Side-chain replacements in a nanobody directed at the phenol hydroxylase P0 protein

The surface that the nanobody covered on its target, the bacterial phenol hydroxylase P0 protein, was formed mainly by β-strands, with an arginine contributed by a loop and a cysteine by a helix. Along the strands, hydrophobic side chains were interspersed with glutamates. All structures and binding effects described here were inferred by computation, and none was observed experimentally.

Target sequence: MNMQTTAPARFVKYVRVRSEPDARFVEFDFAINDPSLFVELIMPKDCFDVFCRRNEVVYMTEEQAEKNDEEAAKWRYGTEAELR

Starting nanobody sequence: QVQLQESGGGLVQAGGSLRLSCAASGRISSNYIMGWFRQAPGKEREFVAAIMLSDGSTKYVDSVKGRFTISRDNSKNTVYLEMNSLKPEDTAVYYCGASLFLPLSGSGPSDDVYWGQGTQVTVSS

The predicted pose of the binder on its target:
Amino acid sequence: MNMQTTAPARFVKYVRVRSEPDARFVEFDFAINDPSLFVELIMPKDCFDVFCRRNEVVYMTEEQAEKNDEEAAKWRYGTEAELR
Amino acid sequence: QVQLQESGGGLVQAGGSLRLSCAASGRISSNYIMGWFRQAPGKEREFVAAIMLSDGSTKYVDSVKGRFTISRDNSKNTVYLEMNSLKPEDTAVYYCGASLFLPLSGSGPSDDVYWGQGTQVTVSS
Repeated sequence: MNMQTTAPARFVKYVRVRSEPDARFVEFDFAINDPSLFVELIMPKDCFDVFCRRNEVVYMTEEQAEKNDEEAAKWRYGTEAELR
Repeated sequence: QVQLQESGGGLVQAGGSLRLSCAASGRISSNYIMGWFRQAPGKEREFVAAIMLSDGSTKYVDSVKGRFTISRDNSKNTVYLEMNSLKPEDTAVYYCGASLFLPLSGSGPSDDVYWGQGTQVTVSS
């Protein structure tokens, strides 16, 4: 299907918060366009709120987060001498 | 404008201890995070520890938990890294960073971070 759309921006910026809801350090994953290619960042809570608004972020879905966790688990188990 | 100066690096035998200092000149916003990073030859810079200037909350990379302690001295505008039970794998140039955010991975953004010049830590076996 060939459709022309008016797009505001070519980047979709994804966020996944890992810290507790009331944590002073907000620890989160940040990705542009591909949620699997994320970097981990930390920010003070107030700065995070501004960052999210300015970047018009999209939160990762549960499926995206779960897929990322499964890939990270492969790395942990594959790189450690597992007793398990 | 902020300038950071690390000190306290050196040569130490495995199992030994060192205390790194990072003195900041100029005013740093209380919303900033200060932290330590390290870079071994041929590797990307990696996060070690961070402390929130506003309330002293800390974060560590898993490989140093229980061995390293980050702290600050409010009166000296200085952040410290106490390194105990040092291993040869801890050998690196240690950098102090200050920013509104810090990357936890070596591929994270670093252009918005004030960096020090670095101090060499060498752990011999």

Residues were numbered sequentially along each chain, without an antibody numbering scheme. Each step applied one or more replacements to the parent sequence, meaning the best nanobody design up to that point.

1. The p.Ala50Ser variant's predicted binding to the target underperformed that of the parent sequence. The replacement added a hydroxyl to a small CDR2 side chain. Neither the starting nanobody nor the variant could be placed reliably on the target, so no contact explained the difference.

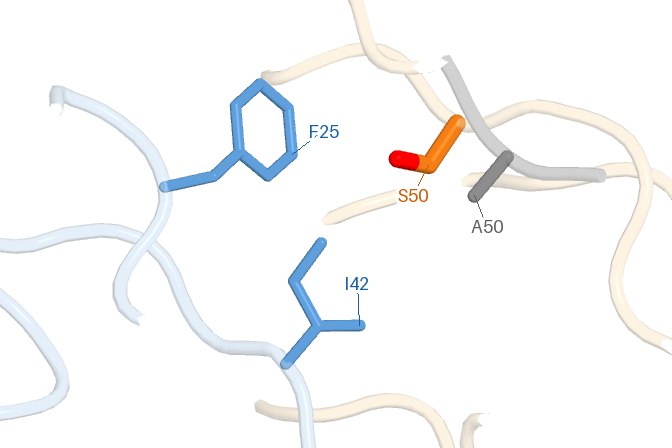
The p.Ala50Ser replacement beside target Phe25 and Ile42, with the old side chain in gray, the new one in orange and target residues in blue. Each close-up shows one of several predicted models, with close polar atoms joined by dashes; a bond that most other predictions lack is treated as absent in the text.

2. The complex formed with the binder bearing p.Phe101Glu + p.Leu104Ser was predicted to be looser than with the parent sequence. Both replacements exchanged hydrophobic CDR3 side chains for polar ones. This may have removed surface suited to burial, although the binding mode was uncertain before and after.

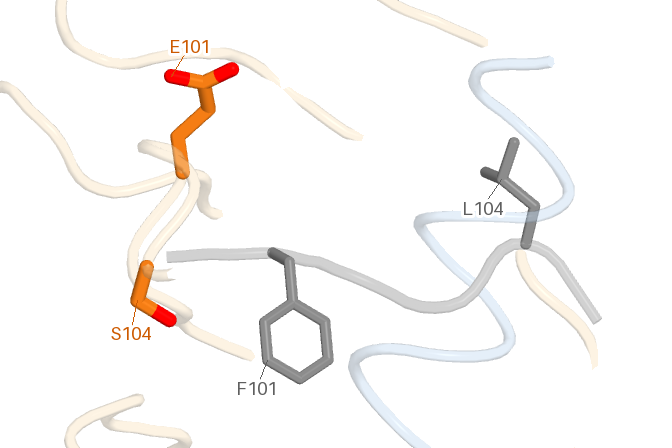
The p.Phe101Glu + p.Leu104Ser replacements, with the old binder laid onto the new pose and no target residue near enough to draw.

3. With p.Ile33Glu + p.Ser54Ala, modelled binding weakened. A charge entered CDR1 and a hydroxyl left CDR2, but without a dependable pose neither change could be tied to a contact. The starting sequence remained the parent.

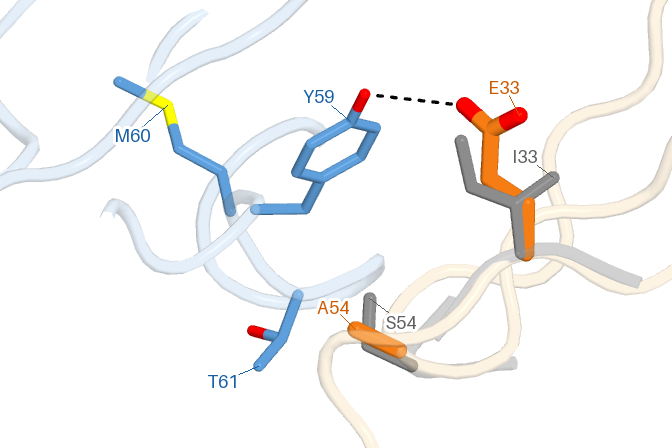
The p.Ile33Glu + p.Ser54Ala replacements with target Tyr59, Met60 and Thr61, the old binder laid onto the new pose.

4. The p.Leu102Phe variant far outperformed the parent sequence in predicted binding. A well-defined complex emerged, in which Phe102 of CDR3 lay against target Ile42 and formed a main-chain hydrogen bond with it. Leucine offers the same backbone groups, so the aromatic ring probably helped by seating the loop against the target strand. The replacement was carried forward.

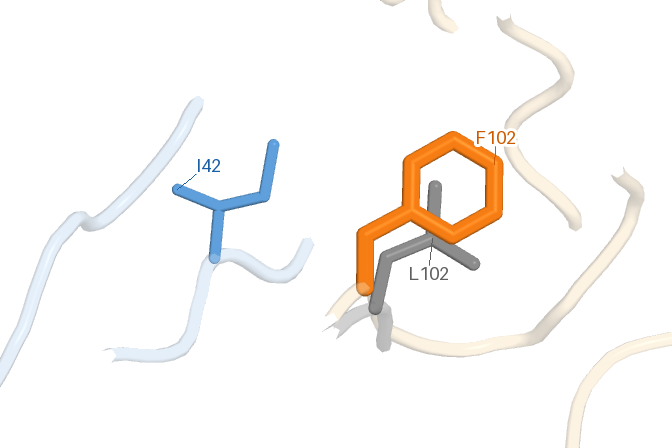
The p.Leu102Phe replacement beside target Ile42.

5. The complex with the binder bearing p.Phe102Trp was predicted to be far looser than with the parent sequence. Binder Phe102 had both packed against and hydrogen-bonded to target Ile42, whereas the tryptophan variant had no reliable placement. Aromatic character alone thus seemed insufficient, and the larger indole may not have fitted.

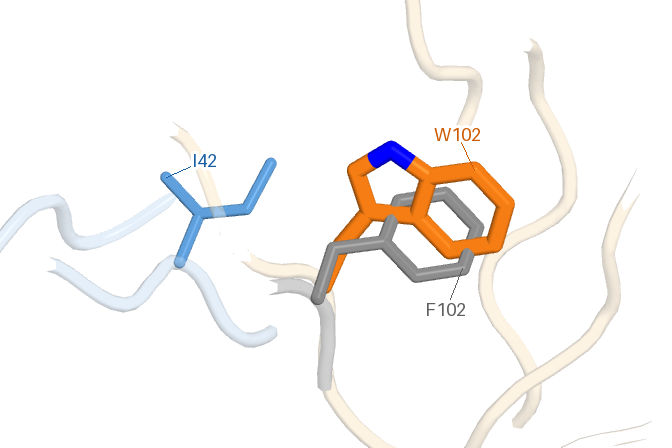
The p.Phe102Trp variant laid onto the earlier pose, beside target Ile42.

6. With p.Ala50Tyr, computed binding weakened sharply. The methyl group of binder Ala50 had rested against target Phe25, and with tyrosine the pose became uncertain. A phenolic ring probably needed more room than this close approach allowed.

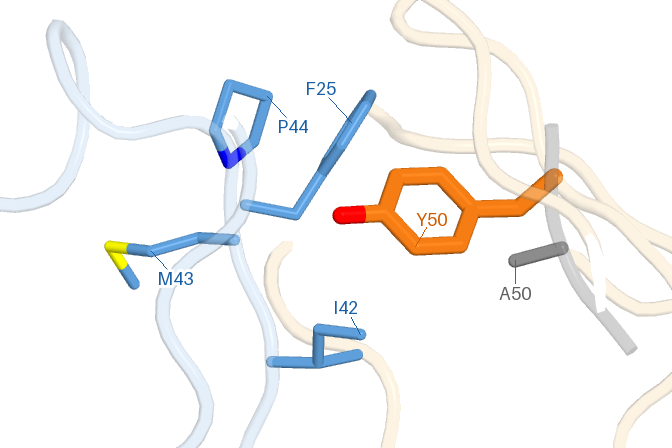
The p.Ala50Tyr replacement with target Phe25, Ile42, Met43 and Pro44.

7. The p.Phe101Leu + p.Leu104His variant's predicted binding fell far below that of the parent sequence. In CDR3, Phe101 had covered target Leu41 and Met43, while Leu104 had lain against target Glu27, Glu40 and Ile42 and shared a main-chain hydrogen bond with Glu40. The variant lacked a trustworthy pose. Either the smaller side chain at 101 or the more polar one at 104 could have unsettled the loop.

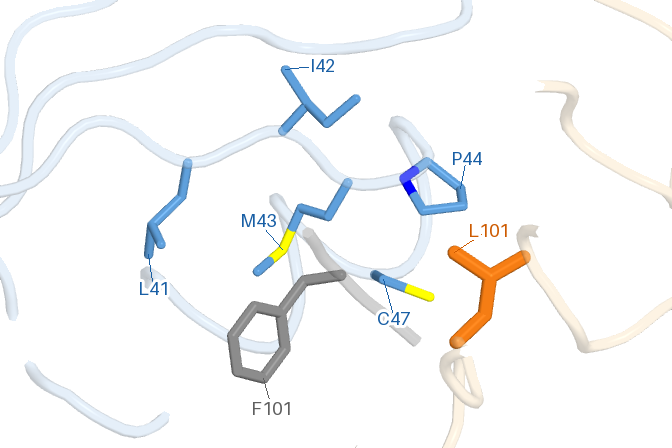
The p.Phe101Leu replacement laid onto the earlier pose, with target Leu41, Ile42, Met43, Pro44 and Cys47.

8. The binder bearing p.Met52Leu + p.Phe102Val was expected to form a much looser complex than the parent sequence. Met52 of CDR2 had contacted target Arg24, Phe25 and Pro44, and binder Phe102 had engaged target Ile42, but the variant could not be positioned with confidence. Loss of the ring at 102 was a plausible cause in light of step 4, although the paired design did not isolate it.

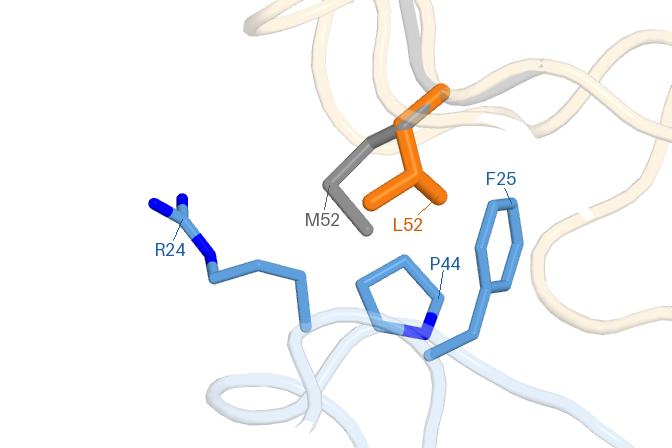
The p.Met52Leu replacement laid onto the earlier pose, with target Arg24, Phe25 and Pro44.

9. With p.Ala50Met, predicted binding weakened greatly. The contact between binder Ala50 and target Phe25 again gave way to an ill-defined complex. That flexible methionine also fared poorly suggested that the difficulty with tyrosine had been its size.

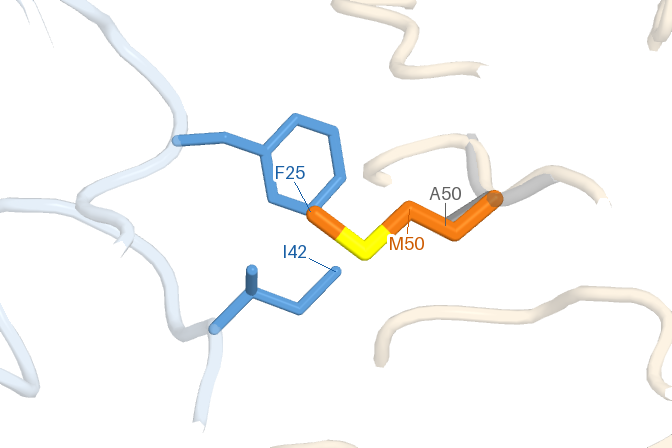
The p.Ala50Met variant laid onto the earlier pose, with target Phe25 and Ile42.

10. The p.Ile51His + p.Asp55Thr variant greatly underperformed the parent sequence in modelled binding. Asp55 of CDR2 had formed a salt bridge with target Arg24, which the neutral threonine only grazed. Binder position 51 stayed in marginal contact with target Phe25, and binder Leu104 gained packing against target Leu41. The lost charge pair was the most visible explanation, though an effect of histidine on the loop could not be excluded.

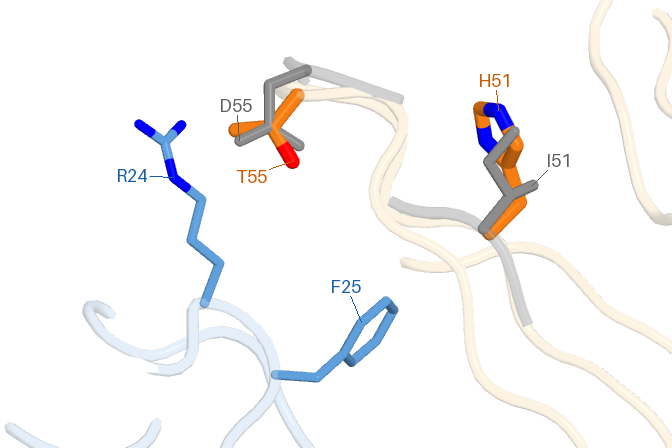
The p.Ile51His + p.Asp55Thr replacements with target Arg24 and Phe25.

11. The complex with the binder bearing p.Ile51Val + p.Met52Ile was predicted to be tighter than with the parent sequence. The contacts did not show why: binder Val51 still only brushed target Phe25, and binder Ile52 met target Arg24, Phe25 and Pro44 as methionine had. The less flexible, β-branched isoleucine may have covered this patch at a lower entropic cost. Both replacements joined p.Leu102Phe in the parent sequence.

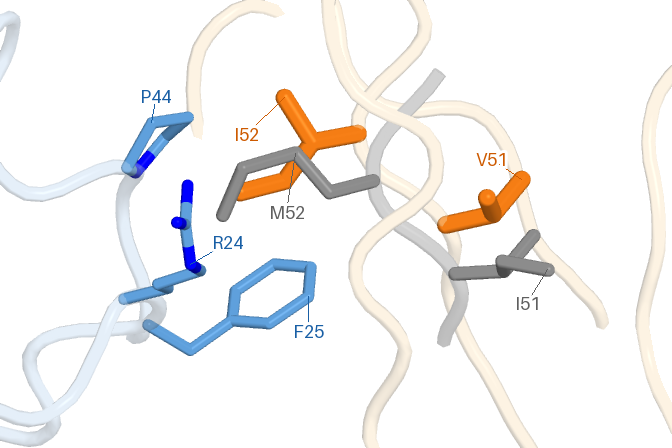
The p.Ile51Val + p.Met52Ile replacements with target Arg24, Phe25 and Pro44.

12. With p.Ile52Phe, computed binding weakened. The ring retained contact with target Phe25 and Pro44 and reached Cys47 in the target helix, but gave up Arg24. Binder Lys59 also ceased to pack against target Ile42, suggesting that the bulkier residue had shifted CDR2.

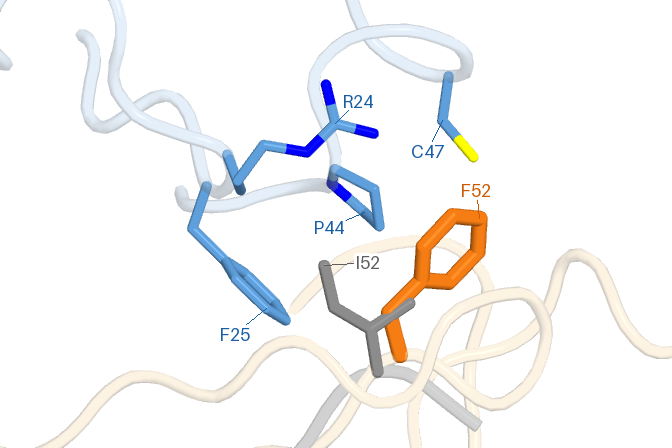
The p.Ile52Phe replacement with target Arg24, Phe25, Pro44 and Cys47.

13. The p.Ser57Ala + p.Leu104Met variant's predicted binding underperformed that of the parent sequence. Ala57 of CDR2 lay against target Arg24, as serine had. Binder Met104 kept the main-chain hydrogen bond to target Glu40 and the packing against Glu40 and Ile42, but exchanged Glu27 for Leu41. Binder Lys59 lost its packing against target Ile42, so the linear methionine may have suited this region less well than branched leucine.

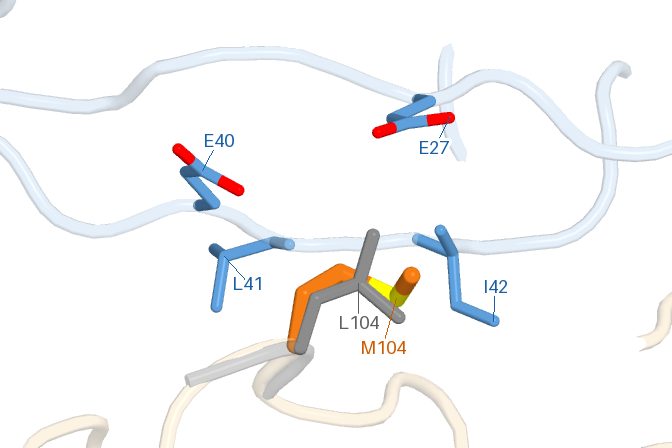
The p.Leu104Met replacement with target Glu27, Glu40, Leu41 and Ile42.

14. The binder bearing p.Ser105Asp was expected to form a looser complex than the parent sequence. Ser105 of CDR3 had only skimmed target Glu40, and aspartate made similarly faint contact with Val39 and Glu40, while binder Pro109 lost its packing against target Val39. Repulsion between the neighbouring carboxylates may have displaced this part of the loop.

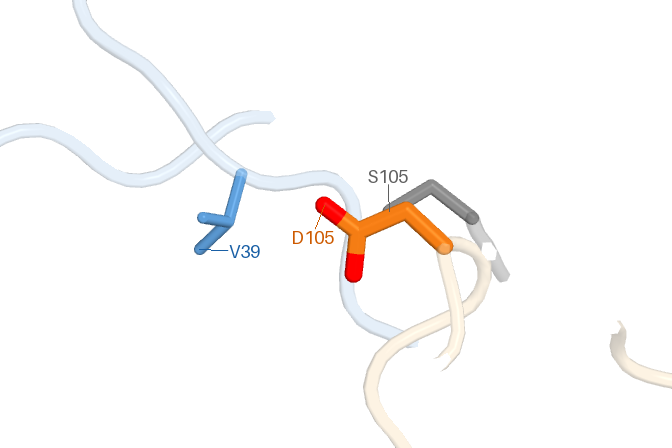
The p.Ser105Asp replacement beside target Val39.

15. With p.Ala50Trp + p.Ser57Gln, modelled binding weakened severely. These CDR2 positions had contacted target Phe25 and Arg24, respectively, and the variant had no credible placement. Crowding at binder position 50 would agree with steps 6 and 9, although glutamine may also have contributed.

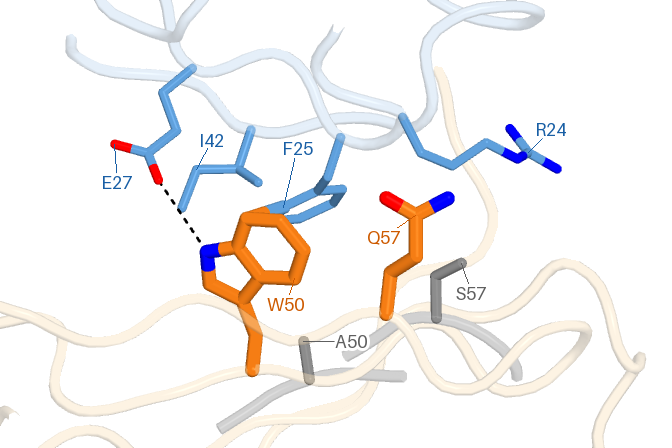
The p.Ala50Trp + p.Ser57Gln replacements with target Arg24, Phe25, Glu27 and Ile42.

16. The p.Asp55Trp + p.Pro109Val variant fell far short of the parent sequence in predicted binding. Binder Trp55 lay against target Arg24 but could not reproduce the salt bridge. In CDR3, Pro109 had covered target Val39 and Leu41, whereas valine made no persistent contact. Either loss could have mattered, and new packing of binder Ile33 against target Ile42 evidently did not compensate.

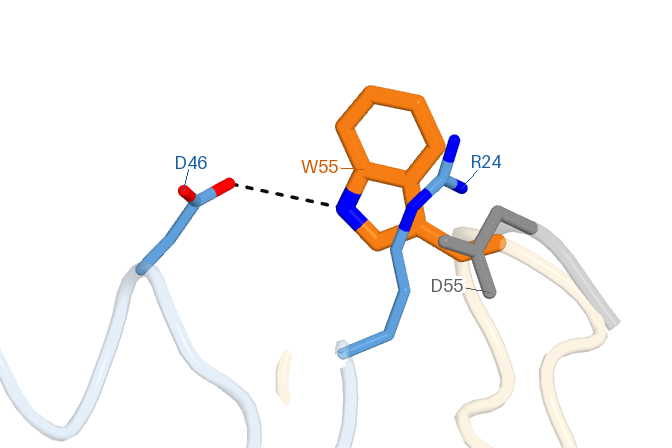
The p.Asp55Trp replacement with target Arg24 and Asp46.

17. The complex with the binder bearing p.Ile52Tyr + p.Leu104Met was predicted to be looser than with the parent sequence. Binder Tyr52 contacted target Phe25, Pro44, Asp46 and Cys47 and hydrogen-bonded to Asp46, but, like phenylalanine, it left Arg24. Binder Met104 again traded target Glu27 for Leu41. The added interactions appeared to be worth less than the fit they replaced.

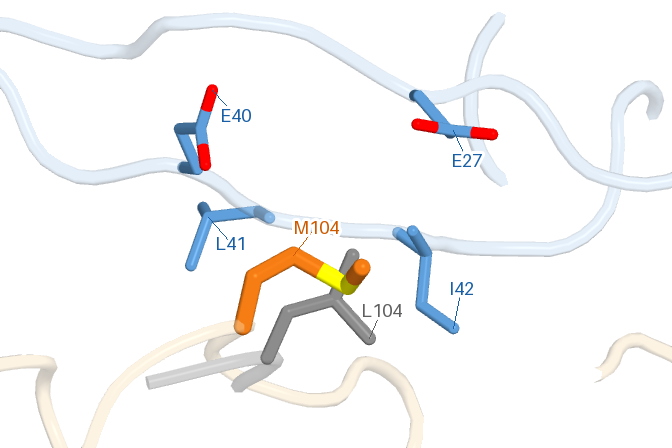
The p.Leu104Met replacement with target Glu27, Glu40, Leu41 and Ile42.

18. With p.Asn31Ile + p.Leu100Tyr, predicted binding improved. Leu100 of CDR3 had scarcely reached target Met43 and Pro44, whereas tyrosine packed against Met43, a favourable type of pairing between a ring and a thioether. In CDR1, Ile31 gave up the asparagine's faint contacts with target Pro44 and Cys47, while adjacent Tyr32 came to rest on that cysteine. Either new aromatic contact might have supplied the gain, and both replacements were carried forward.

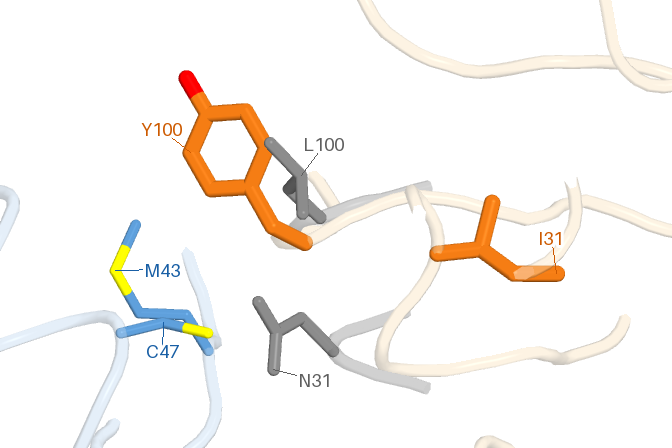
The p.Asn31Ile + p.Leu100Tyr replacements with target Met43 and Cys47.

19. The p.Ile52Tyr + p.Pro103Trp variant greatly underperformed the parent sequence in computed binding. Binder Ile52 had covered target Arg24, Phe25 and Pro44, and Pro103 of CDR3 had only lightly touched target Glu40 and Leu41. The variant's binding mode was unresolved. Because Tyr52 had allowed a defined pose in step 17, suspicion fell on the exchange of a loop-constraining proline for a bulky tryptophan, although this was not tested alone.

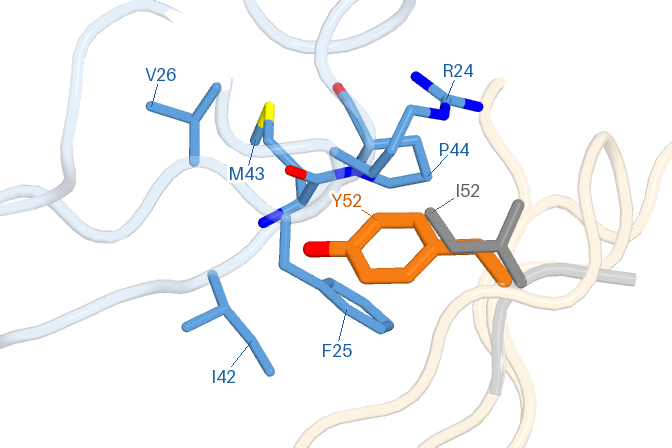
The p.Ile52Tyr replacement laid onto the earlier pose, with target residues including Arg24, Phe25 and Pro44.

The best design overall was that of step 18, carrying p.Asn31Ile + p.Ile51Val + p.Met52Ile + p.Leu100Tyr + p.Leu102Phe. Its interface was modelled with confidence, and its predicted binding far exceeded that of the starting nanobody.

Final nanobody sequence: QVQLQESGGGLVQAGGSLRLSCAASGRISSIYIMGWFRQAPGKEREFVAAVILSDGSTKYVDSVKGRFTISRDNSKNTVYLEMNSLKPEDTAVYYCGASYFFPLSGSGPSDDVYWGQGTQVTVSS

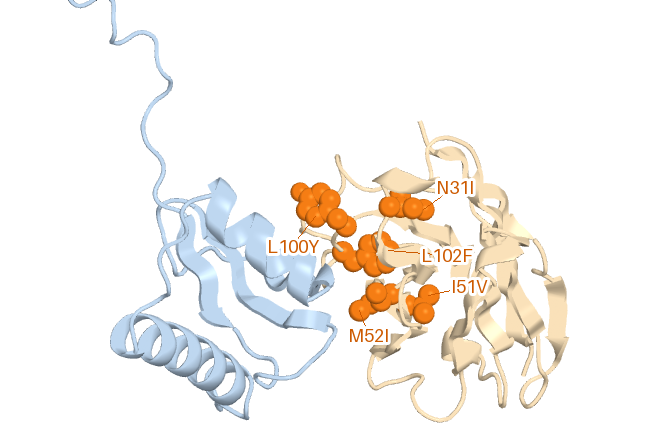
The whole final complex, with the target in pale blue, the binder in pale orange and side chains that differ from the start as orange spheres.

Taken together, the predictions favoured a CDR3 lying along the target strand from Val39 to Met43, with main-chain hydrogen bonds from binder positions 102 and 104 to target Ile42 and Glu40. Phenylalanine at binder position 102 had the clearest support, being preferred to both leucine and tryptophan in single replacements. Binder Tyr100, Phe101, Leu104 and Pro109 supplied the surrounding aromatic and aliphatic packing, although these positions were varied only in paired replacements.

Around target Phe25, the models favoured a small alanine at binder position 50 and an aliphatic isoleucine at 52, with an acidic residue at 55 to pair with target Arg24. Binder Tyr32, Ile33, Ser57 and framework Phe47 added further packing in the final model, and binder Lys59 formed a salt bridge with target Glu27. The predictions disfavoured bulk at binder position 50, aromatic rings at 52 and a carboxylate at 105 beside target Glu40. On the less direct evidence of paired replacements, they also argued against removing the charge at 55, introducing polar residues at 101 or 104, and replacing the prolines at 103 and 109.